How does an antibody grip a surface where greasy side chains lie right beside charged ones? Covering a methionine or a proline releases water and usually pays, but covering a carboxylate costs energy unless a polar partner takes the water's place. That is the problem posed by this mostly helical site on the copper chaperone CopZ from Acidobacteriota.

The target sequence: MPLKSLEIVGMSCGHCVKAVTMALQDLPGVDVKDVKVGQALIDADDHVVTTAELTAAIEEAGFTLASVRAA

The starting antibody Fv: VH: QVQLVQSGAEVKKPGSSVKVSCKASGGTFSTRDYHWVRQAPGQGLEWIGRIYPIRGIANYNQKFKGRATITADKSTSTAYMELSSLRSEDTAVYYCARYPSGHTGGFAYWGQGTLVTVSS VL: QIQLTQSPSSLSASVGDRVTITCSASSSVDFLYWYQQKPGKAPKAWIYYGDSLVSGVPSRFSGSGSGTDYTLTISSLQPEDFATYYCQQYSRNLSTFGGGTKVEIK

Computed backbone of the complex, before any changes:
Amino acid sequence: MPLKSLEIVGMSCGHCVKAVTMALQDLPGVDVKDVKVGQALIDADDHVVTTAELTAAIEEAGFTLASVRAA
Amino acid sequence: QVQLVQSGAEVKKPGSSVKVSCKASGGTFSTRDYHWVRQAPGQGLEWIGRIYPIRGIANYNQKFKGRATITADKSTSTAYMELSSLRSEDTAVYYCARYPSGHTGGFAYWGQGTLVTVSS
Amino acid sequence: QIQLTQSPSSLSASVGDRVTITCSASSSVDFLYWYQQKPGKAPKAWIYYGDSLVSGVPSRFSGSGSGTDYTLTISSLQPEDFATYYCQQYSRNLSTFGGGTKVEIK
């Protein structure tokens, strides 16, 4: 699966890291590799998991998805 | 706030099927997981499975694979759990549940529960 | 599937006692939760992320652990703490509950 880097605005604490991790893990087809303040690293296939789903997951966790790029 | 309202109690015969509904209100439905948990009288909690409504993808406790079917109808914001080939040991209260955003607080939202009684 | 084993399955203790309940996973878990359930009622979320108290949970409760071994501790048992406590794990879209620990007040 292609590796992606998510830039996330509004994260400020360790609980934020856990919240983003859980929100992304709920998405079928996403393999979460690492989450830190401001960034998440995932394996996901663009043809299965949409940017809209990623955006909704991050917004559900209380933050903003600023960008998705190949890593 | 998220509210989960389940269908009413059912009495079923062995060998039949039951389908329990869980209508969600007060939030986004299609991008949130909905879980099913049951509890037989005097017994512990047992996770049945979950549904991700936007893609209709469900995952199941191995114990229920082949007998349980979890579905969702996005247009009515309703999740369903169907259990087939019922036996007396399937007598339980069936709950739908979901996490708050980011899973803070664990299963914070529970339906009122649906008693399913399986008797001959 | 990850199996969760709670110990003990039941215990009796006096008001004021320190009580420790354990939850052991068959493999490492990402997130562990604790629930309190009183007879005739739905479970209540109690501890999330292994160590964080749900709002309204008394400070005498605490959670700790990581990987495969987790604990719930009540520093000074109160009469209202009579209940059954369940651990729950959530990992890769699958979940399991432990078998429960019934806490009885002498």
């Amino acid at each position: 699966m292609p590796l992606k880097s998510l830039e996330i605005v509004g994260m400020s604490c360790g609980h934020c890291v856990k919240a983003v991790t859980m929100a992304l893990q709920d998405l079928p087809g996403v393999d979460v590799k690492d989450v830190k303040v401001g960034q998440a690293l995932i394996d996901a296939d663009d043809h299965v998991v949409t940017t809209a789903e990623l955006t909704a997951a991050i917004e559900e966790a209380g933050f903003t998805l600023a960008s998705v790029r190949a890593a | 706030q998220v509210q989960l309202v389940q269908s009413g109690a059912e009495v079923k015969k062995p060998g039949s099927s039951v389908k329990v509904s869980c209508k969600a209100s007060g939030g986004t439905f299609s991008t949130r997981d909905y879980h099913w948990v049951r509890q037989a009288p005097g017994q512990g909690l047992e996770w049945i499975g979950r549904i991700y409504p936007i893609r209709g993808i469900a995952n199941y406790n191995q114990k229920f694979k082949g007998r349980a079917t979890i579905t969702a109808d996005k247009s009515t914001s309703t999740a369903y759990m169907e259990l087939s080939s019922l036996r007396s040991e399937d007598t339980a209260v069936y709950y739908c549940a979901r996490y708050p955003s980011g899973h803070t607080g664990g299963f914070a939202y529970w339906g009122q529960g649906t008693l399913v009684t399986v008797s001959s | 599937q990850i199996q969760l084993t709670q110990s003990p399955s039941s215990l009796s203790a006096s008001v004021g006692d320190r009580v420790t309940i354990t939850c052991s996973a068959s493999s490492s878990v990402d997130f562990l939760y604790w629930y309190q359930q009183k007879p005739g009622k739905a479970p209540k979320a109690w501890i999330y992320y292994g160590d964080s108290l749900v709002s309204g949970v008394p400070s005498r409760f605490s959670g700790s652990g990581s990987g495969t071994d987790y604990t719930l501790t009540i520093s000074s048992l109160q009469p209202e703490d009579f209940a059954t406590y369940y651990c729950q794990q959530y990992s890769r879209n699958l979940s399991t509950f432990g078998g429960g620990t019934k806490v009885e007040i002498k």

Binder residues carry H: for the heavy chain or L: for the light, target residues have no prefix, and numbering is sequential along each chain. Every structure and every effect on binding here is a computational call, not a measurement. Each step is compared with the working design, the best variant so far.

Is binding lost with H:Tyr52→Ile + L:Ser52→Gln?

Prediction: Yes, it declines. In the starting design, H:Tyr52 rests against Leu27 and Pro28 and hydrogen-bonds to Glu53, while L:Ser52 hydrogen-bonds to His15. The variant cannot be placed reliably on the target. Isoleucine lacks the ring and hydroxyl, and glutamine may overreach where serine fits, but either swap could be responsible.

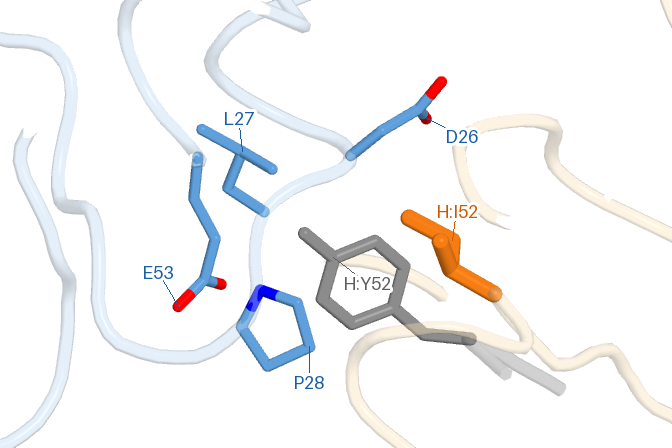
H:Tyr52→Ile, overlaid on the earlier pose near Leu27, Pro28 and Glu53, with the old side chain gray, the new one orange and target residues blue. Here and below, any dashes link polar atoms that lie close in one sampled model; the description keeps to bonds found in a majority of the models.

What is the expected effect of L:Asp51→Gln?

Prediction: It should diminish binding. This CDR-L2 aspartate only grazes Lys18, and the variant's pose is uncertain. Opposite charges attract without close packing, so removing the acid may cost more than that light contact suggests.

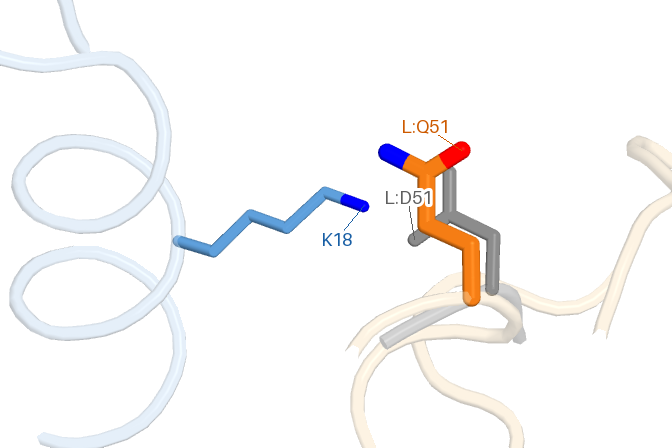
L:Asp51→Gln beside the target's Lys18.

What does H:Arg32→Trp do to binding?

Prediction: It weakens binding greatly. The CDR-H1 arginine lies along Glu60 and forms a salt bridge with it. With tryptophan, no dependable pose emerges. A bulky, neutral ring is presumably a poor substitute for a flexible cation next to this acid.

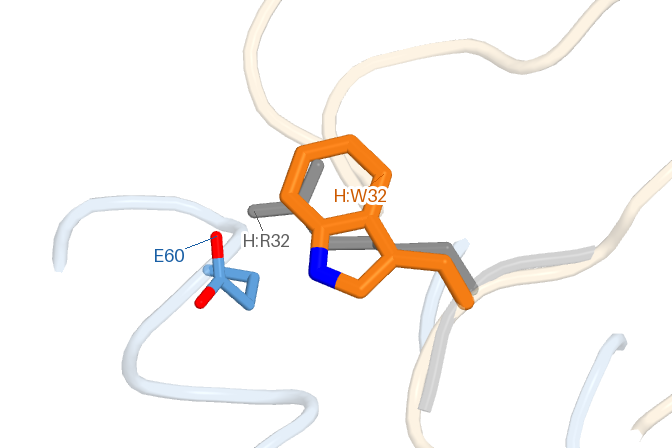
H:Arg32→Trp beside the target's Glu60.

Which way does affinity move with L:Asp51→Trp?

Prediction: Steeply downward. The acid near Lys18 is gone again, and the model cannot settle on a placement. Both replacements remove the charge, and the larger penalty here may reflect the added difficulty of housing an indole.

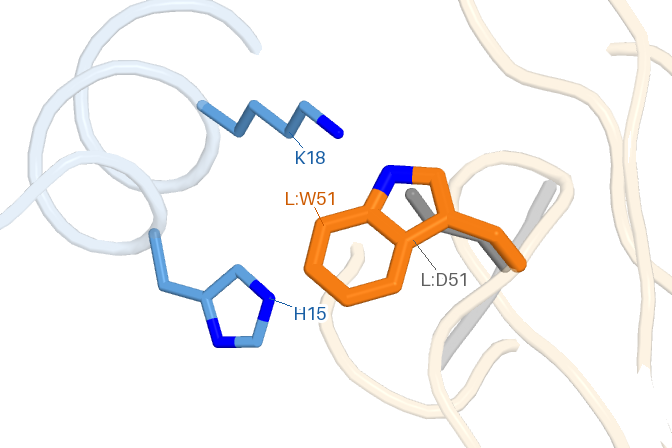
L:Asp51→Trp, overlaid on the earlier pose near His15 and Lys18.

What verdict would you give L:Asn93→Tyr?

Prediction: Favourable; binding goes up. The CDR-L3 asparagine only brushes Gln25 and Asp26, whereas tyrosine packs against Asp26. Elsewhere, H:Tyr99 gains contact with Met22. The larger side chain plausibly fills a loose spot and helps the neighbouring loop settle. This swap enters the working design.

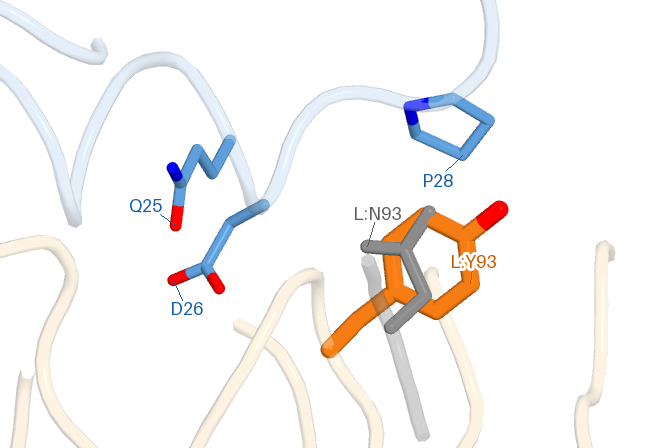
L:Asn93→Tyr with Gln25, Asp26 and Pro28.

Should the L:Tyr49→Met variant bind worse than the working design?

Prediction: Yes, worse. The CDR-L2 tyrosine spans His15 and Lys18, while methionine keeps only Lys18. L:Tyr90 also loses Met22, and new contacts from H:Arg55 to Val48 evidently do not compensate. A broad, flat ring seems to cover this stretch of helix better than a flexible chain.

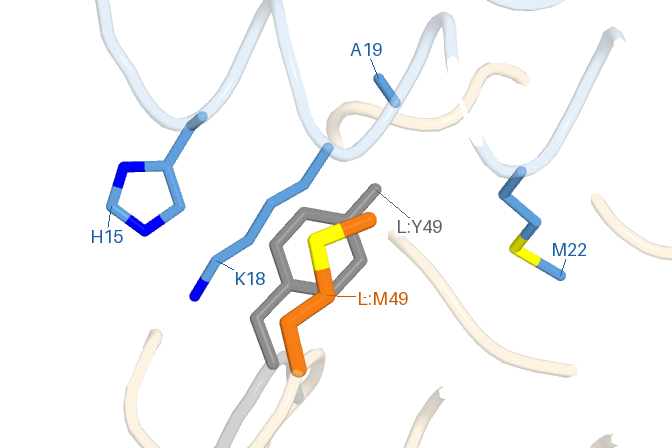
L:Tyr49→Met with His15, Lys18, Ala19 and Met22.

Is binding lost with H:Tyr52→His?

Prediction: Yes, it declines sharply. Tyrosine in this CDR-H2 position joins the Leu27–Pro28 loop to Glu53, and the histidine variant has no trustworthy pose. Histidine is aromatic and can hydrogen-bond, but it may be too short to do both jobs at once.

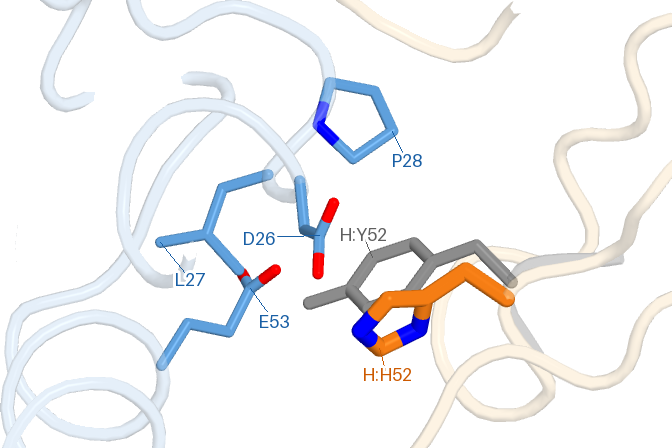
H:Tyr52→His, overlaid on the earlier pose near Leu27, Pro28 and Glu53.

Briefly, what should we expect from H:Arg55→Ser + H:His103→Gly?

Prediction: Diminished binding. H:Arg55 leans on Pro28, hydrogen-bonds to its backbone and makes a salt bridge with Glu53; serine hardly reaches Pro28. In CDR-H3, a faint histidine contact with Ala61 gives way to a faint glycine contact with Met22. H:Tyr52 loses its hydrogen bond to Glu53, although H:Arg98 gains a salt bridge with Glu60 and H:Ser101 bonds to the Ala57 backbone. Losing H:Arg55 looks the likelier cause, but the pair cannot establish that.

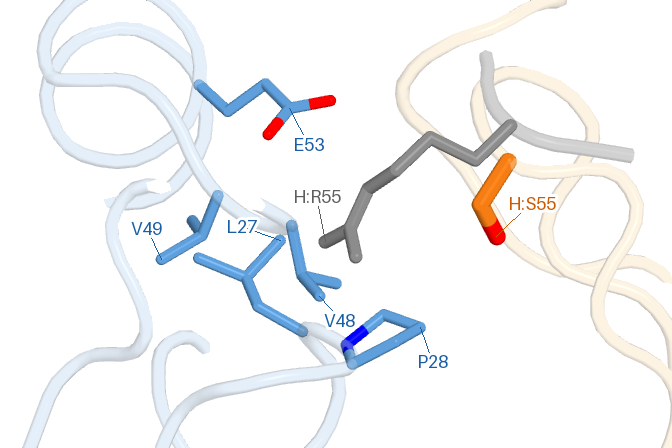
H:Arg55→Ser with Leu27, Pro28, Val48 and Glu53.

What does H:Arg32→Ser + L:Tyr49→Val do to binding?

Prediction: It weakens binding severely. The arginine that pairs with Glu60 and the ring that covers His15 and Lys18 both become short side chains, and the complex is no longer modelled with confidence. Two separate footholds are probably lost, though we cannot divide the cost between them.

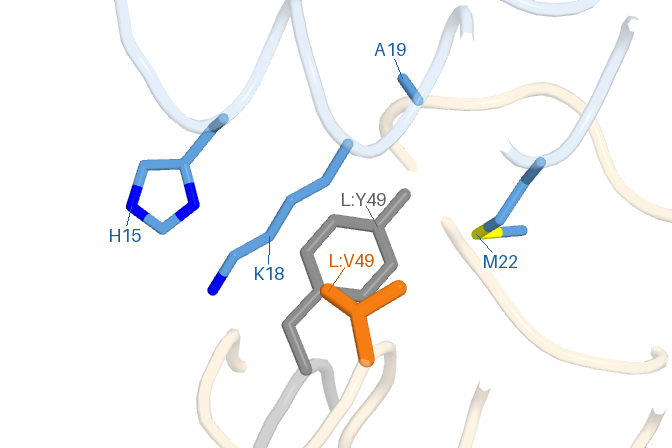
L:Tyr49→Val with His15, Lys18, Ala19 and Met22.

Which direction does affinity take with H:Ile54→Leu + H:His103→Leu?

Prediction: Upward. H:Leu54 sits against Glu53, as isoleucine does. H:His103 merely skims Ala61 in the working design, but leucine there nestles among Met22, Ala23 and Glu60. A nonpolar side chain on this largely nonpolar patch is a tempting explanation, although neither swap is tested alone. Both are carried forward.

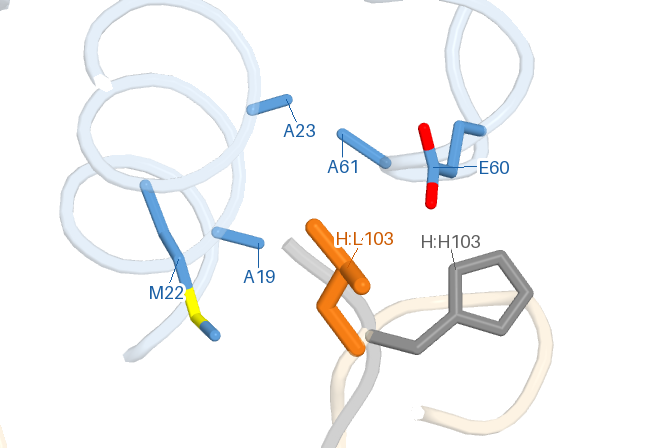
H:His103→Leu with Ala19, Met22, Ala23, Glu60 and Ala61.

What is your verdict on L:Tyr48→Gly + L:Tyr93→Gly?

Prediction: Unfavourable; binding goes down. L:Tyr48, a framework residue, rests on His15, and glycine there makes no lasting contact. L:Gly93 keeps only a trace of the contact with Asp26. L:Tyr49 also slips off His15, while L:Asp30 gains a hydrogen bond to Gln25. Removing both rings probably costs buried surface and may loosen the backbone.

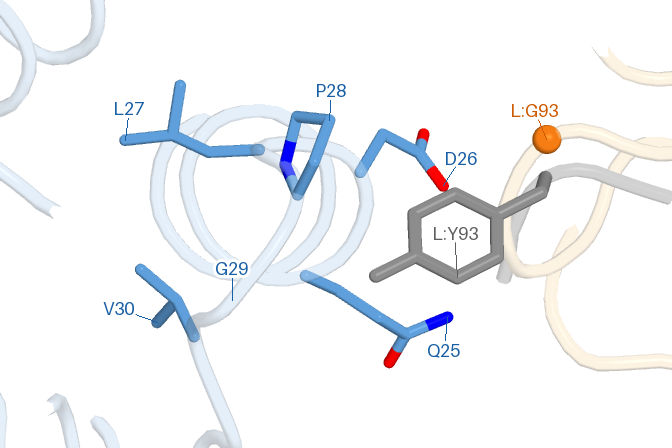
L:Tyr93→Gly beside the target segment from Gln25 to Val30.

Would H:Tyr99→Glu + L:Arg92→Leu bind worse than the working design?

Prediction: Yes, far worse. Before the swaps, H:Tyr99 lies against Met22, and L:Arg92 forms a salt bridge with Asp31 and a hydrogen bond to the Val30 backbone. Afterwards there is no reliable pose to inspect. Adding an acid and removing a base could each be costly against this acid-rich site, and this step alone cannot separate them.

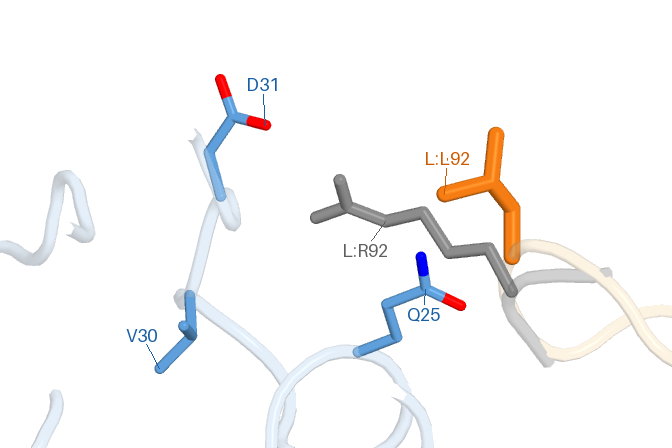
L:Arg92→Leu, overlaid on the earlier pose near Gln25, Val30 and Asp31.

Is binding lost with L:Tyr49→Gln?

Prediction: Yes, by a wide margin. Like methionine, glutamine holds on to Lys18 but gives up His15. H:Arg50 loses its hydrogen bond to the Asp26 backbone, while H:Arg98 gains a salt bridge with Glu60. Flexible chains, polar or not, appear unable to stand in for this ring.

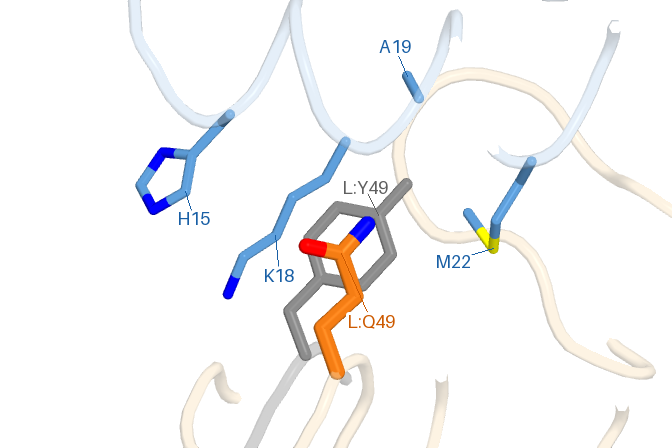
L:Tyr49→Gln with His15, Lys18, Ala19 and Met22.

What effect would you expect from H:Arg55→Asp?

Prediction: It should greatly diminish binding. Arginine engages both Pro28 and Glu53, and the aspartate variant finds no convincing placement. Aspartate's side chain cannot donate the hydrogen bond to the backbone, and its charge probably turns attraction to Glu53 into repulsion.

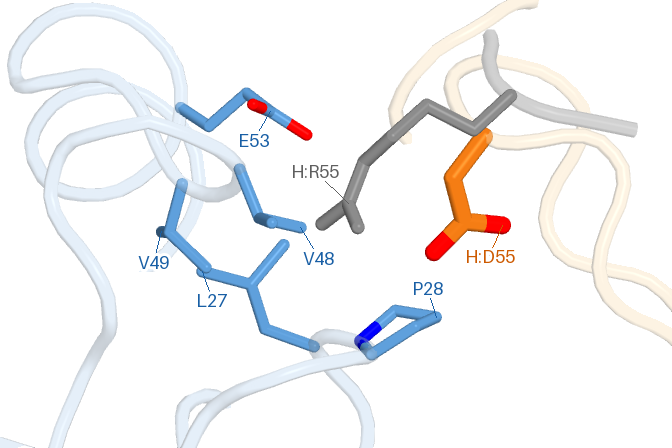
H:Arg55→Asp, overlaid on the earlier pose near Pro28, Val48 and Glu53.

What does H:Leu54→Val + L:Tyr33→Arg do to binding?

Prediction: It weakens binding a great deal. The shorter valine nearly loses leucine's contact with Glu53. L:Tyr33 lightly touches Met22, whereas arginine finds no consistent partner on the target. L:Tyr93 also comes away from Asp26, though H:Arg55 picks up Val48. Lost reach, a charge near a nonpolar patch, or both could be at work; the modest changes in contact do not fully explain so large a drop.

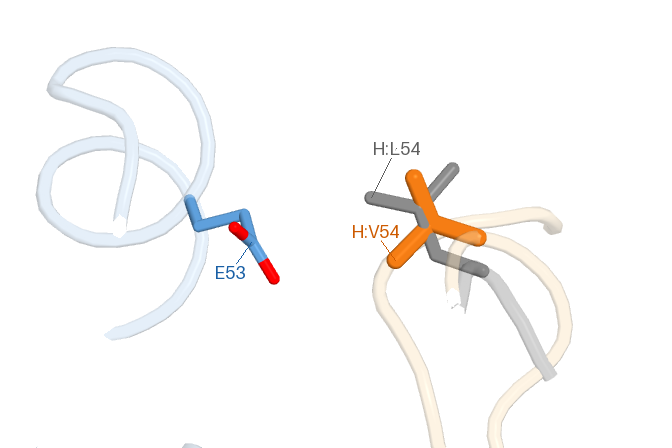
H:Leu54→Val beside the target's Glu53.

Which way does affinity move with L:Arg92→Leu alone?

Prediction: Nowhere; it stays about where it is. Leucine gives up the bonds to Asp31 and Val30 and makes no stable contact of its own. Perhaps those bonds are exposed enough that water serves nearly as well. This points to H:Tyr99→Glu as the main liability in the earlier pair. With no gain, the working design keeps its arginine.

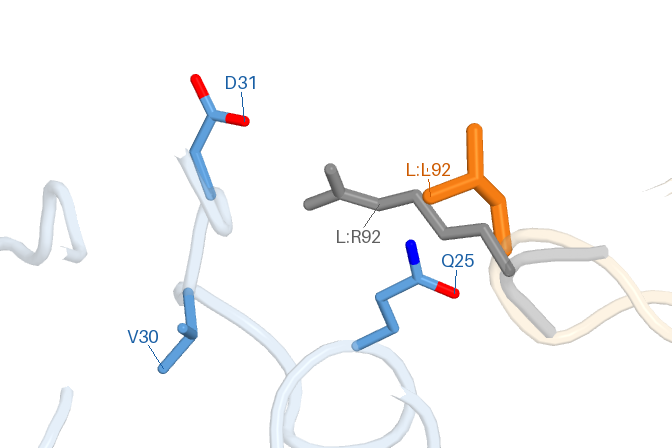
L:Arg92→Leu with Gln25, Val30 and Asp31.

How would you judge H:Tyr52→Met?

Prediction: Very unfavourable; binding falls steeply. Methionine retains Leu27 but loses Pro28 and the hydrogen bond to Glu53. H:Arg55 shifts too, trading its packing on Pro28 for contacts with Glu53 and the Val48 backbone. Taken with the isoleucine and histidine variants, this suggests that the position needs both tyrosine's ring and its far-reaching hydroxyl.

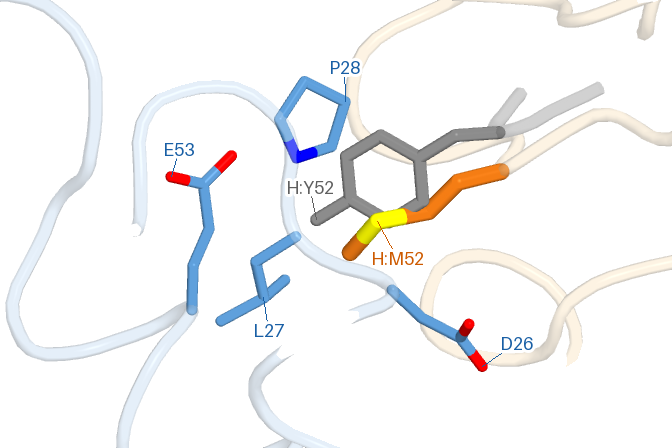
H:Tyr52→Met with Asp26, Leu27, Pro28 and Glu53.

Should L:Tyr90→His bind worse than the working design?

Prediction: No, it should bind far better. In the working design, this CDR-L3 tyrosine packs only against Met22. Histidine keeps that contact and adds packing and a hydrogen bond to Asp26. Tyrosine makes those same contacts in the starting design, so the advantage may be one of fit, with the smaller ring better placing a donor in the altered surroundings. The swap is kept.

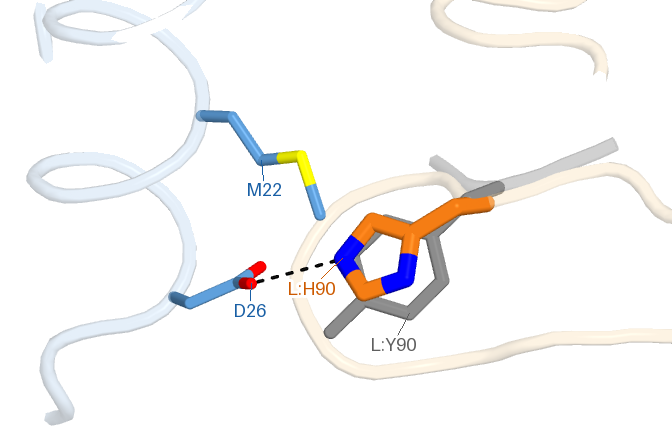
L:Tyr90→His with Met22 and Asp26.

The best design of the series therefore carries H:Ile54→Leu + H:His103→Leu + L:Tyr90→His + L:Asn93→Tyr. It is predicted to bind far better than the start, and its interface is modelled with confidence.

Its sequence: VH: QVQLVQSGAEVKKPGSSVKVSCKASGGTFSTRDYHWVRQAPGQGLEWIGRIYPLRGIANYNQKFKGRATITADKSTSTAYMELSSLRSEDTAVYYCARYPSGLTGGFAYWGQGTLVTVSS VL: QIQLTQSPSSLSASVGDRVTITCSASSSVDFLYWYQQKPGKAPKAWIYYGDSLVSGVPSRFSGSGSGTDYTLTISSLQPEDFATYYCQQHSRYLSTFGGGTKVEIK

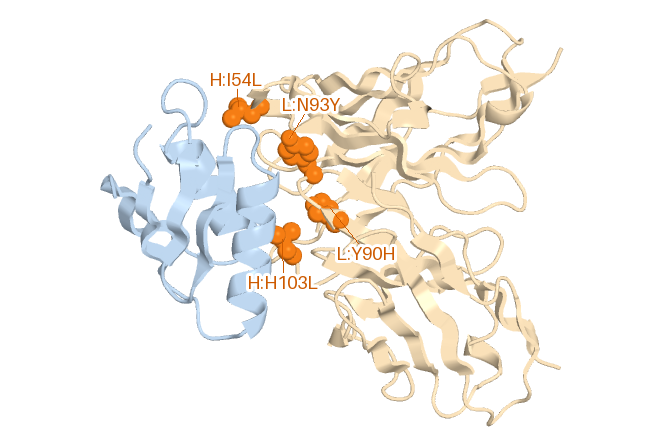
The whole final complex, with the target pale blue, the binder pale orange and the side chains that differ from the start as orange spheres.

So what does this target want from a binder? Around Met22, the predictions favour nonpolar and aromatic cover. H:Leu103, which arrives together with H:Leu54, lies across Ala19, Met22, Ala23, Glu60 and Ala61, with H:Tyr99 and L:Phe31 also on the methionine. At Asp26 they favour a compact hydrogen-bonding ring, L:His90, supported by the packing of L:Tyr93.

Toward Pro28 and Glu53, they favour side chains that pack and make polar bonds at once, namely H:Tyr52 and H:Arg55. They also favour keeping H:Arg32, which in the final model lies against Glu60 and bonds to the Ala56 backbone. At His15 and Lys18, the preference is for the broad ring of L:Tyr49, with the acid of L:Asp51 nearby.

The predictions argue against acids in place of H:Arg55 or H:Tyr99, tryptophan in place of H:Arg32 or L:Asp51, and smaller or more flexible substitutes for H:Tyr52 and L:Tyr49. L:Arg92 appears replaceable despite its salt bridge, so a charge pair in a model need not be an anchor. Overall, the favoured binder covers the nonpolar patches closely and offers hydrogen-bond donors to the acids beside them.